# Fitting a nanobody to the β-strands of CheW

The site on the chemotaxis protein CheW from Methylophaga sp. is built mostly of β-strands, with nonpolar side chains lying among polar groups. A binder has to cover the greasy surface without stranding hydrogen-bonding groups away from water. Here the binder is a 124-residue nanobody with three binding loops, CDR1 to CDR3. Every structure and binding outcome below is a prediction, and nothing has been measured.

Target sequence: MSDLKQIADHENALDLYFNDMFAEPMHDIVTSQAKHVTKDDHSTAFQALLIDINGLQLAIRTEEVKAILPWPETSLEQTPDTAHNELVMGLYNYASQQLKVINTANIVLPLEHRHNLATPSFLIIIGQGNFALSCHKINTVINLLPEDIRWRKNMTSRPWLAGIAMKKNCSIVSLDGLVNLLSPINLA

Starting nanobody: QVQLQESGGGLVQAGGSLRLSCAASEHNRFIFIAGWFRQAPGKEREFVAAIDTVRGSTYYADSVKGRFTISRDNAKRTQYLQMSSLKPEDTAVYYCAAQQYDTGDLSPERFDYWGQGTQVTVSS

The predicted pose of the binder on its target:
């Protein structure tokens, strides 16, 4: 079965976007430091939480999920740092900790698919408990076999994307790659 | 509008075993905590067991530790309560329950969805 046929059954524009991901970096200079964020656990089965971002299904390793909260009823806090970073939606205070809320859609979706997005429904607390993903829908937990994943070898573009599981119609998230994208670019 | 439905209750002799199941009526609603409570006549509803559906951590009331095992089949969106070494004091109506979000505690008021209950009777 060809890669184009498997991807095209999901969503044409998004499938074509991800079909090209291994050949064309989006921003070569920005992603150079992300090559070392990929975890070397390609050999073992794992469980993943499936989430949905405007039709794009992402898989997050369950060991990286710390909590799942409802989307806040109040506006997120803004600081000068968050206002200058389109990848962050703001700050949220939870359990005496301040969470940086990641704009997941602005990271994972092509620009043309970022229009008219509904308000997210969930915050997914990840990592050390200092970041949260914005998310519209949580599907279920699945088991993933590493042989069913097309792992990326070069992650300089889209360092958040570790691989694709075509049979499960999902993209495997690199948490370290995603968090590293939030750092400001040092170039003048 | 998740509706939960228990099954597997019945009459069993002391020392026996029983397995309860709980199925959801709406399969697209995510459940973070799956749990079991019970209520004997004239008593308040009490916590029995719970499982974090994402990380697999389990929690048990002291009265059932070592005798009851909670499990979750995420593919079927079903939780189970395996009850062993049953005692007459385990006689109660057993309710499955669920939290959609992390609420930080397992008290009954923190559970969003409840089943109708299934009777478990342990004869002496």
């Amino acid at each position: 079965m060809s890669d184009l046929k498997q991807i095209a059954d999901h969503e044409n524009a998004l499938d074509l976007y991800f079909n090209d991901m291994f050949a064309e970096p989006m921003h070569d200079i920005v992603t150079s430091q992300a090559k070392h964020v990929t975890k070397d656990d390609h050999s073992t089965a794992f469980q993943a939480l499936l989430i949905d971002i405007n039709g794009l299904q992402l898989a997050i390793r369950t060991e990286e999920v710390k909590a799942i909260l409802p989307w806040p009823e109040t506006s997120l806090e803004q600081t000068p740092d968050t206002a200058h970073n389109e990848l962050v939606m703001g700050l949220y205070n939870y359990a005496s900790q301040q969470l940086k809320v990641i704009n997941t859609a602005n990271i994972v979706l092509p620009l043309e698919h970022r229009h008219n997005l509904a308000t997210p429904s969930f915050l997914i607390i990840i990592g050390q408990g200092n970041f949260a993903l914005s998310c519209h829908k949580i599907n279920t937990v699945i088991n993933l076999l590493p042989e069913d994943i097309r792992w990326r070898k070069n992650m300089t573009s889209r360092p958040w994307l570790a691989g694709i599981a075509m049979k499960k119609n999902c993209s495997i998230v690199s948490l370290d790659g995603l968090v590293n994208l939030l750092s400001p670019i040092n170039l003048a | 509008q998740v509706q939960l439905q228990e099954s597997g209750g019945g009459l069993v002799q002391a020392g026996g075993s029983l397995r309860l199941s709980c199925a959801a009526s709406e399969h697209n609603r995510f459940i973070f905590i799956a749990g079991w409570f019970r209520q004997a006549p004239g008593k308040e509803r009490e916590f029995v067991a719970a499982i974090d559906t994402v990380r697999g951590s389990t929690y048990y009331a002291d009265s059932v530790k070592g005798r009851f095992t909670i499990s979750r089949d995420n593919a079927k969106r079903t939780q189970y309560l395996q009850m062993s070494s049953l005692k007459p004091e385990d006689t109660a109506v057993y309710y499955c329950a669920a939290q959609q979000y992390d609420t930080g505690d397992l008290s009954p008021e923190r559970f969003d969805y409840w089943g109708q209950g299934t009777q478990v009777t342990v004869s002496s």

Numbering is sequential along each chain and follows no antibody scheme. Each step mutates the template, meaning the best design so far.

## Step 1: R29D

Arg29, in the binder's CDR1, has no steady target contact. Relative to the starting template, R29D is predicted to favor complex formation and is carried forward.

Asp29 makes no steady contact either, and framework Asn74 loses its backbone hydrogen bond to target Thr140. The contacts do not explain the gain.

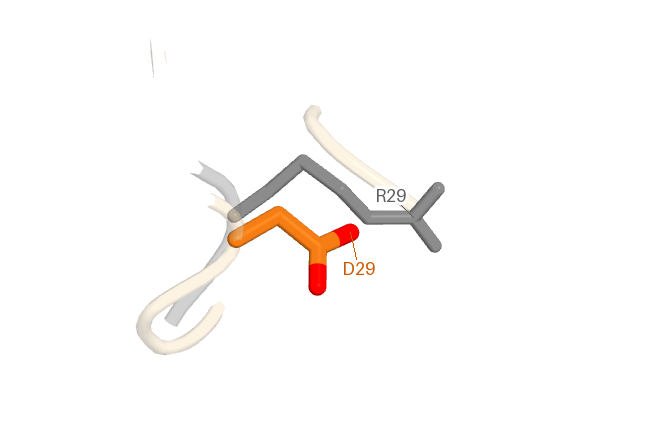
R29D, with the old side chain gray and the new one orange; target residues, blue in other close-ups, are too distant to appear. In every panel, a dashed line is a polar contact in that particular model; the text follows the consensus of the predictions, so the two can differ.

## Step 2: F30P and D52S

CDR1 Phe30 rests against target Leu49, Ile68 and Ile138, while CDR2 Asp52 has no steady partner. Modelled binding by the F30P/D52S variant surpasses that of the template, so both mutations stay.

Pro30 only grazes target Phe122 and Ile138, and Ser52 remains unengaged. However, binder Phe32 now meets target Ile138, and binder Thr103 meets target Leu69. A smaller, stiffer residue may let the loops settle differently, though neither mutation can be credited alone.

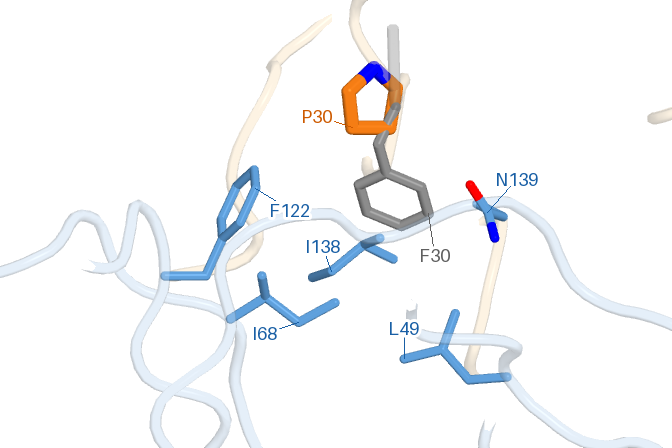
F30P beside target Leu49, Ile68, Phe122, Ile138 and Asn139.

## Step 3: Y101V and D102V

In CDR3, Tyr101 lies against target Leu69, Pro70 and Phe122. Binder Asp102 touches target Ile68 and shares a backbone-to-backbone hydrogen bond with it. Put simply, the two valines are expected to make this binder stick far less tightly.

No reliable bound arrangement emerges, and the template stands. Losing the aromatic ring plausibly contributes, but the two effects cannot be separated.

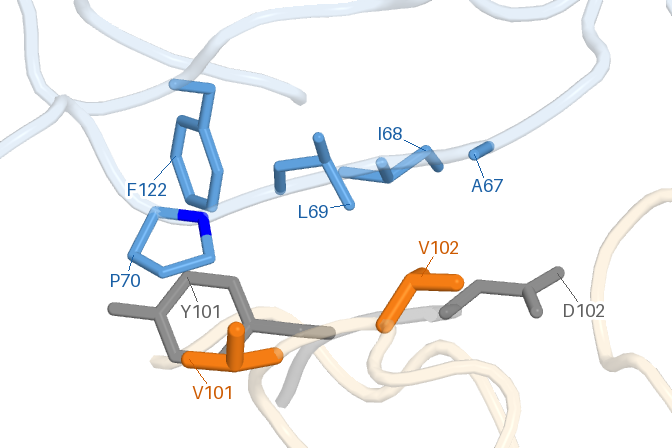
Y101V and D102V superimposed on the template's pose, near target Ile68, Leu69, Pro70 and Phe122.

## Step 4: R55V

CDR2 Arg55 only brushes target Thr62, Val65 and Lys66 in this template. The computed verdict on R55V is greatly reduced binding, and arginine stays.

The variant cannot be placed on CheW with confidence. Such light contacts do not explain so large a loss, although a long, charged side chain may suit this position better than a short, branched one.

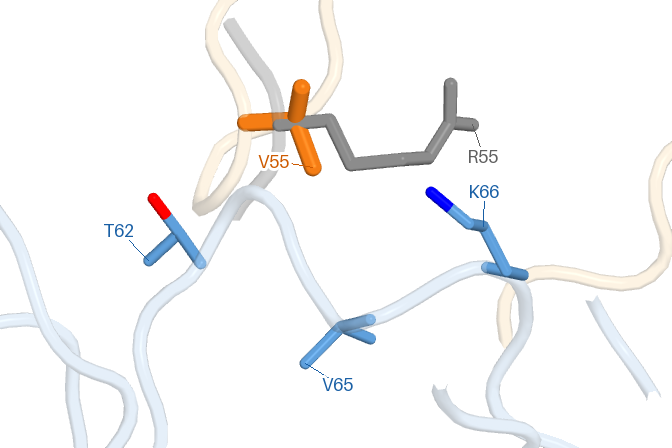
R55V laid onto the template's pose beside target Thr62, Val65 and Lys66.

## Step 5: T53L

CDR2 Thr53 makes glancing contact with target Val141. Relative to the template, T53L seems in the model to disfavor complex formation, so it is dropped.

Leu53 still only skims the same valine. The mutation probably gives up a hydroxyl group without burying useful nonpolar surface in return.

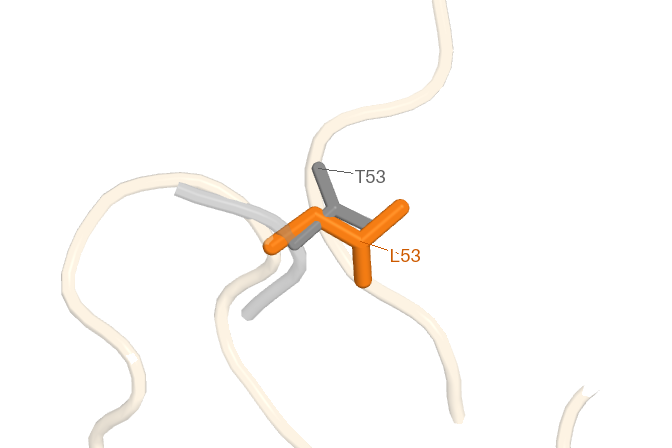
T53L, with no target residue near enough to draw.

## Step 6: Y101N and D102L

Binder Tyr101 covers target Leu69, Pro70 and Phe122, while binder Asp102 contacts target Ile68 and pairs with its backbone. Predicted binding by the Y101N/D102L variant trails far behind that of the template, which is retained.

The complex has no dependable geometry. Leucine at 102 apparently cannot make up for the nonpolar surface removed at 101, and it may carry a cost of its own.

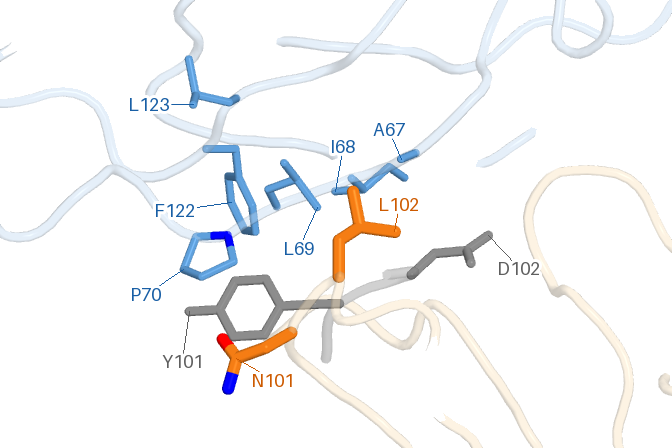
Y101N and D102L overlaid on the template's pose, near target Ile68, Leu69, Pro70 and Phe122.

## Step 7: R55P and R110G

CDR2 Arg55 lightly touches target Thr62, Val65 and Lys66, and CDR3 Arg110 has no lasting contact. Put simply, this pair is predicted to make the binder stick much less tightly, and neither mutation is kept.

The variant's placement is uncertain. Proline restricts a backbone and glycine loosens it, so either could disturb a loop, but step 4 suggests that losing Arg55 may be enough.

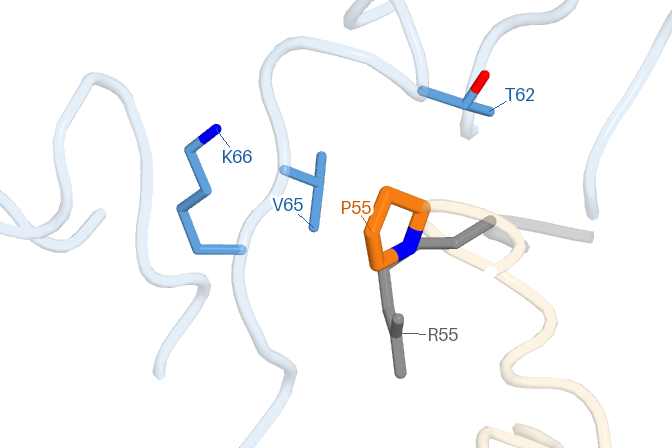
R55P with target Thr62, Val65 and Lys66.

## Step 8: V54I and R55K

CDR2 Val54 nestles among target Leu49, Thr62, Val65 and Val141, while its neighbor Arg55 grazes target Thr62, Val65 and Lys66. The modelled verdict on these conservative mutations is reduced binding, leaving the template unchanged.

Ile54 trades target Leu49 for Ile68, and Lys55 hydrogen-bonds to the backbone of target Val65. The extra bulk may shift a snug fit, or lysine may be an imperfect substitute for arginine despite its new bond.

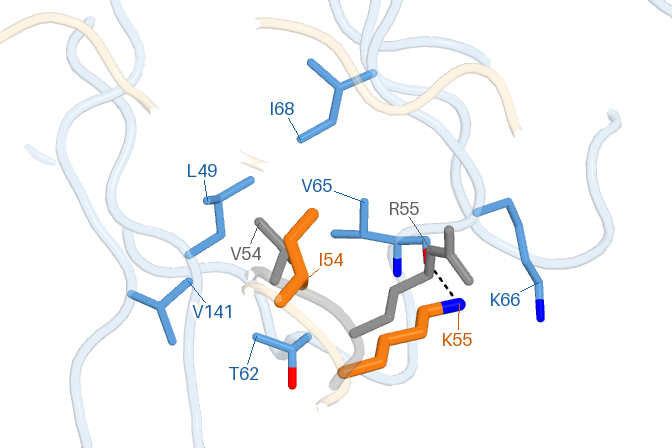
V54I and R55K among target Leu49, Thr62, Val65, Lys66, Ile68 and Val141.

## Step 9: N28S and P108E

Neither CDR1 Asn28 nor CDR3 Pro108 contacts CheW steadily. Relative to the template, N28S with P108E is predicted to favor complex formation strongly, and this variant becomes the template.

Neither new residue makes a steady contact, but binder Phe32 now also reaches target Phe122. An indirect change in loop shape could bring the two rings together. Which mutation matters is unresolved.

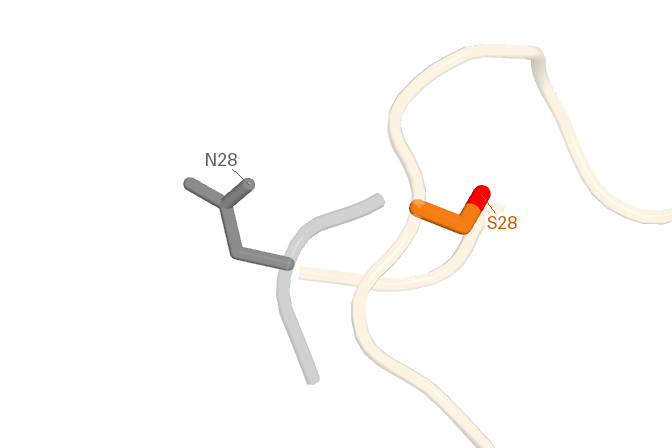
N28S, with the previous binder laid onto the new pose and no target residue close enough to show.

## Step 10: V54T and T103Y

Binder Val54 sits against target Leu49, Thr62, Val65 and Val141, and CDR3 Thr103 against target Leu69. Computed binding by the V54T/T103Y variant falls far short of the template's, so both are discarded.

Thr54 keeps only target Val141, while Tyr103 reaches target Leu69 and Pro70. Binder Phe32 loses target Phe122, and binder Arg55 exchanges its contact with target Lys66 for a hydrogen bond to the Val65 backbone. A hydroxyl may fit poorly in valine's largely nonpolar niche, though the bulky tyrosine could also displace the loops.

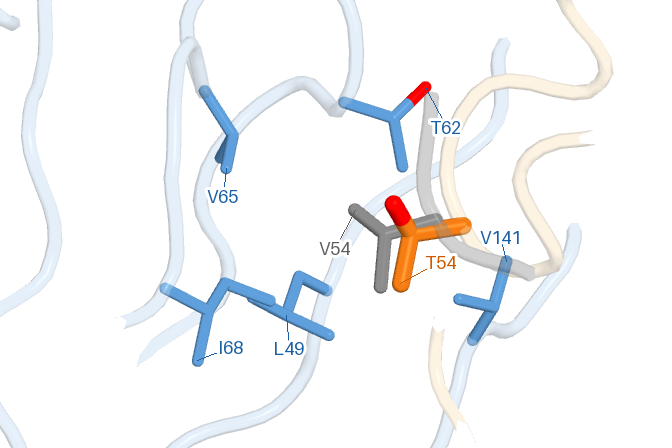
V54T among target Leu49, Thr62, Val65, Ile68 and Val141.

## Step 11: F32I and R55Q

CDR1 Phe32 spans target Ile68, Phe122 and Ile138, and binder Arg55 now leans on target Val65 and Lys66. Put simply, the pair is expected to make this binder stick less tightly, and it is set aside.

Ile32 retains only target Ile68, while Gln55 hydrogen-bonds to the backbone of target Thr62 and Val65. Binder Pro30 settles against target Ile138, but binder Val54 loses target Leu49. The new interactions apparently fail to repay the lost packing or charge.

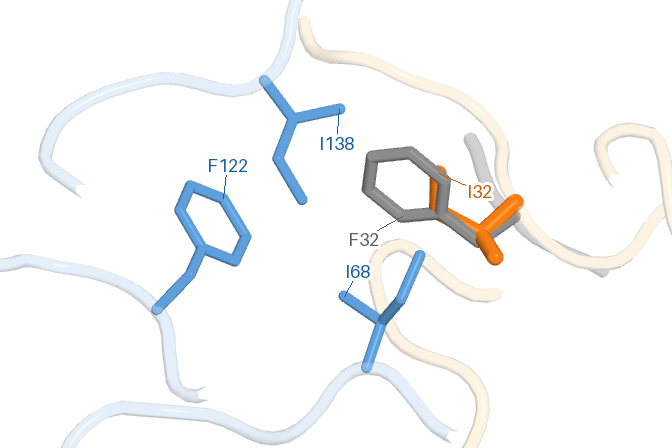
F32I beside target Ile68, Phe122 and Ile138.

## Step 12: P30L and D102N

Binder Pro30 skims target Ile138 and Asn139, and binder Asp102 pairs its backbone with that of target Ile68. The predicted verdict on P30L with D102N is sharply reduced binding, so the template holds.

No trustworthy complex is available to inspect. Asparagine could make the same backbone bond, which suggests that the cost lies in losing aspartate's charge, proline's compact rigidity, or both.

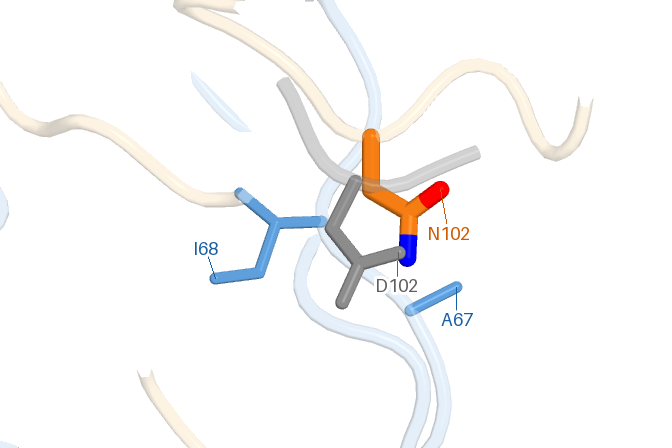
D102N superimposed on the template's pose beside target Ala67 and Ile68.

## Step 13: Y101T

Binder Tyr101, which bridges target Leu69, Pro70 and Phe122, changes alone here. Relative to the template, Y101T seems in the model to strongly disfavor complex formation, and tyrosine is retained.

Thr101 holds only target Pro70. This isolates the importance of position 101, where threonine is probably too short to cover the nonpolar patch.

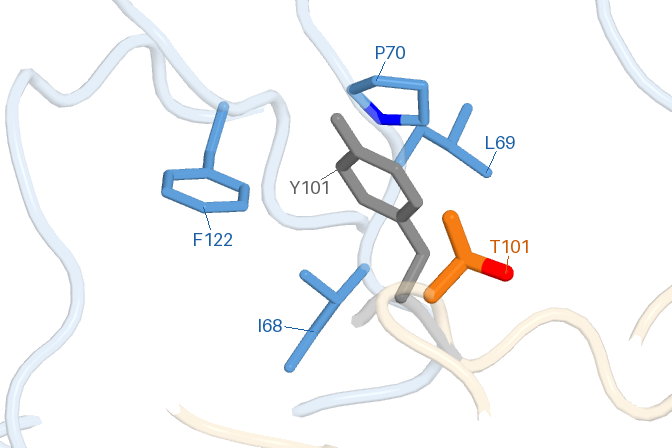
Y101T beside target Ile68, Leu69, Pro70 and Phe122.

## Step 14: Y101N and T103Q

Binder Tyr101 and Thr103 both touch target Leu69, with the tyrosine extending to Pro70 and Phe122. Expected binding by the Y101N/T103Q variant trails the template's by a wide margin, and neither mutation advances.

Gln103 preserves the contact with target Leu69, but Asn101 keeps only target Pro70. The resemblance to Y101T points to the missing ring as the likelier cause.

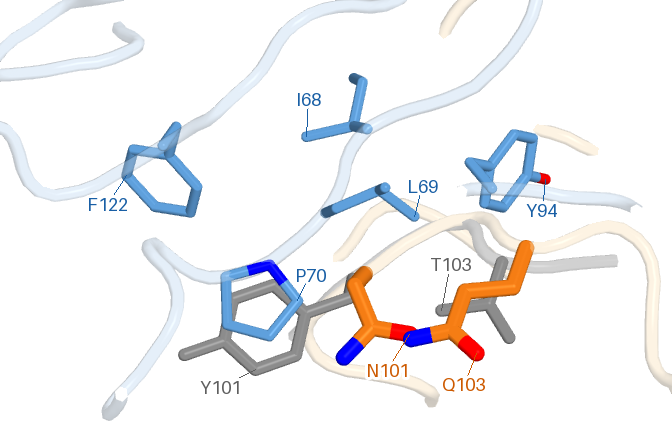
Y101N and T103Q near target Ile68, Leu69, Pro70, Tyr94 and Phe122.

## Step 15: F32G and D102Y

Binder Phe32 presses against target Ile68, Phe122 and Ile138, while binder Asp102 makes its backbone bond to target Ile68. Put simply, these mutations are predicted to make the binder stick far less tightly, and both are rejected.

The bound position is unresolved. Glycine probably leaves a gap where the ring was, and tyrosine may crowd the paired backbones.

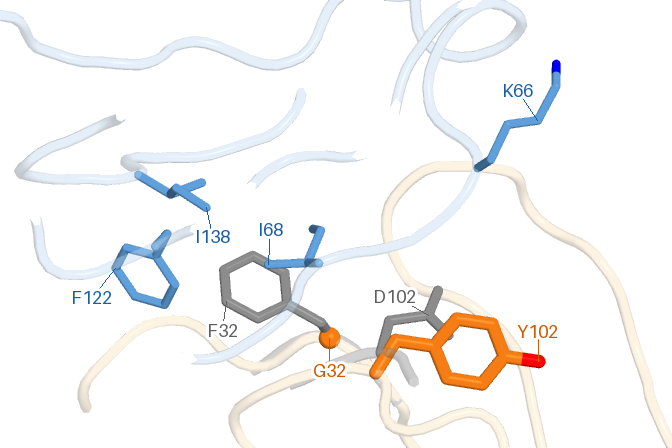
F32G and D102Y laid onto the template's pose near target Lys66, Ile68, Phe122 and Ile138.

## Step 16: Q99E and Y101A

In CDR3, Gln99 has no steady partner, whereas Tyr101 covers target Leu69, Pro70 and Phe122. The computed verdict on this pair is much weaker binding, and the template remains.

Glu99 is likewise unengaged, and Ala101 merely brushes target Ile68 and Pro70. Shrinking the ring to a methyl group could explain the loss, although the added charge is not tested separately.

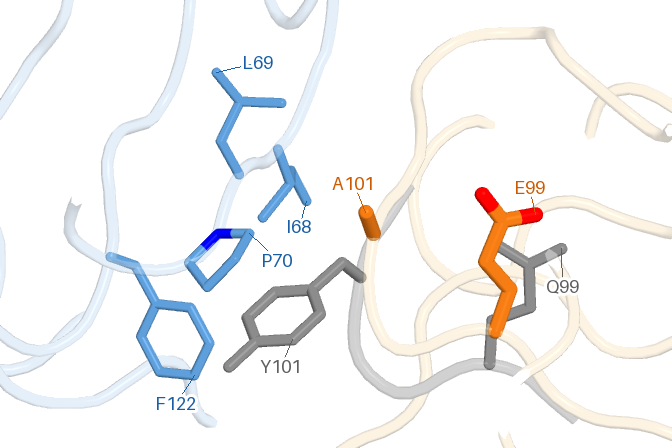
Q99E and Y101A with target Ile68, Leu69, Pro70 and Phe122.

## Step 17: F32I and Y101W

Binder Phe32 contacts target Ile68 and Ile138, binder Tyr101 contacts target Leu69 and Pro70, and both meet target Phe122. Relative to the template, F32I with Y101W is predicted to disfavor complex formation heavily and is not adopted.

Trp101 keeps tyrosine's partners, while Ile32 again holds only target Ile68. Lost packing at 32 likely contributes, but the milder decline in step 11 hints that tryptophan also fits imperfectly.

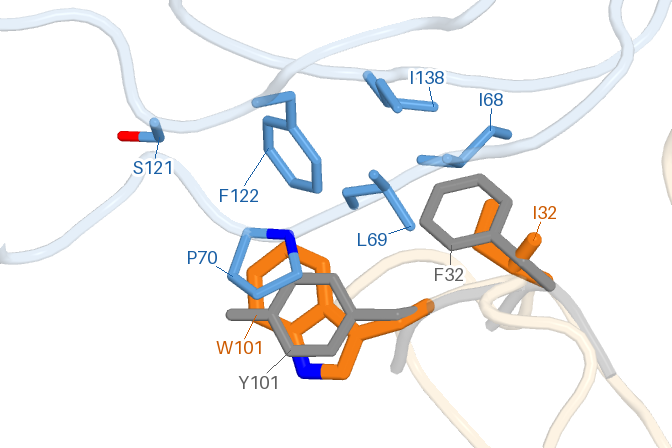
F32I and Y101W among target Ile68, Leu69, Pro70, Phe122 and Ile138.

## Step 18: F32L and Y101L

Leucine replaces both binder rings that meet target Phe122: Phe32, also on target Ile68 and Ile138, and Tyr101, also on target Leu69 and Pro70. Modelled binding by this variant lags far behind that of the template, which is kept.

No convincing placement emerges. Nonpolar character alone seems insufficient, and at least one position may need a ring's reach and flat face.

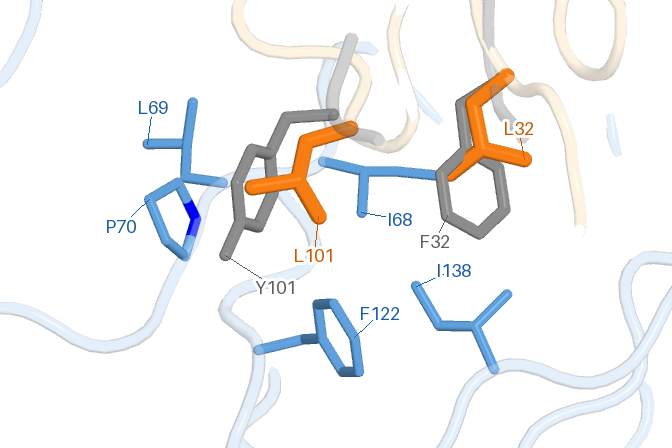
F32L and Y101L near target Ile68, Leu69, Pro70, Phe122 and Ile138.

## The design with N28S, R29D, F30P, D52S and P108E

The best design is the template from step 9, which is predicted to bind far better than the starting nanobody and has a confidently modelled interface.

Final sequence: QVQLQESGGGLVQAGGSLRLSCAASEHSDPIFIAGWFRQAPGKEREFVAAISTVRGSTYYADSVKGRFTISRDNAKRTQYLQMSSLKPEDTAVYYCAAQQYDTGDLSEERFDYWGQGTQVTVSS

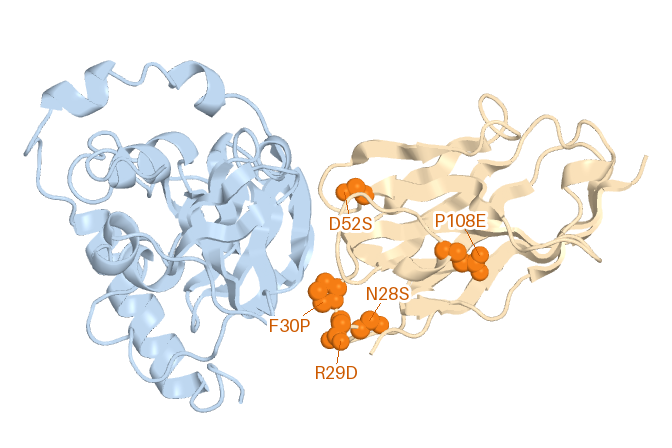
The whole final complex, with CheW pale blue, the nanobody pale orange and side chains that differ from the start as orange spheres.

## What CheW wants from a binder

The predictions favor two aromatic binder residues converging on target Phe122. Tyr101 also covers target Leu69 and Pro70, and Phe32 covers target Ile68 and Ile138. The case for Tyr101 is firmer, since Phe32 is never mutated alone. Nearby, binder Asp102 pairs with the backbone of target Ile68, and the small Thr103 rests on target Leu69. Every variant replacing either fares much worse, though always with a second mutation.

In CDR2, the models favor compact, nonpolar Val54 among target Leu49, Thr62, Val65 and Val141, and long, charged Arg55 along target Val65 and Lys66. They argue against shrinking the rings, shortening Arg55, placing leucine at binder position 53, or assuming that a new hydrogen bond offsets lost packing.

All the retained mutations leave residues with little or no target contact. The predictions therefore favor preserving the central side chains and adjusting the loop positions around them.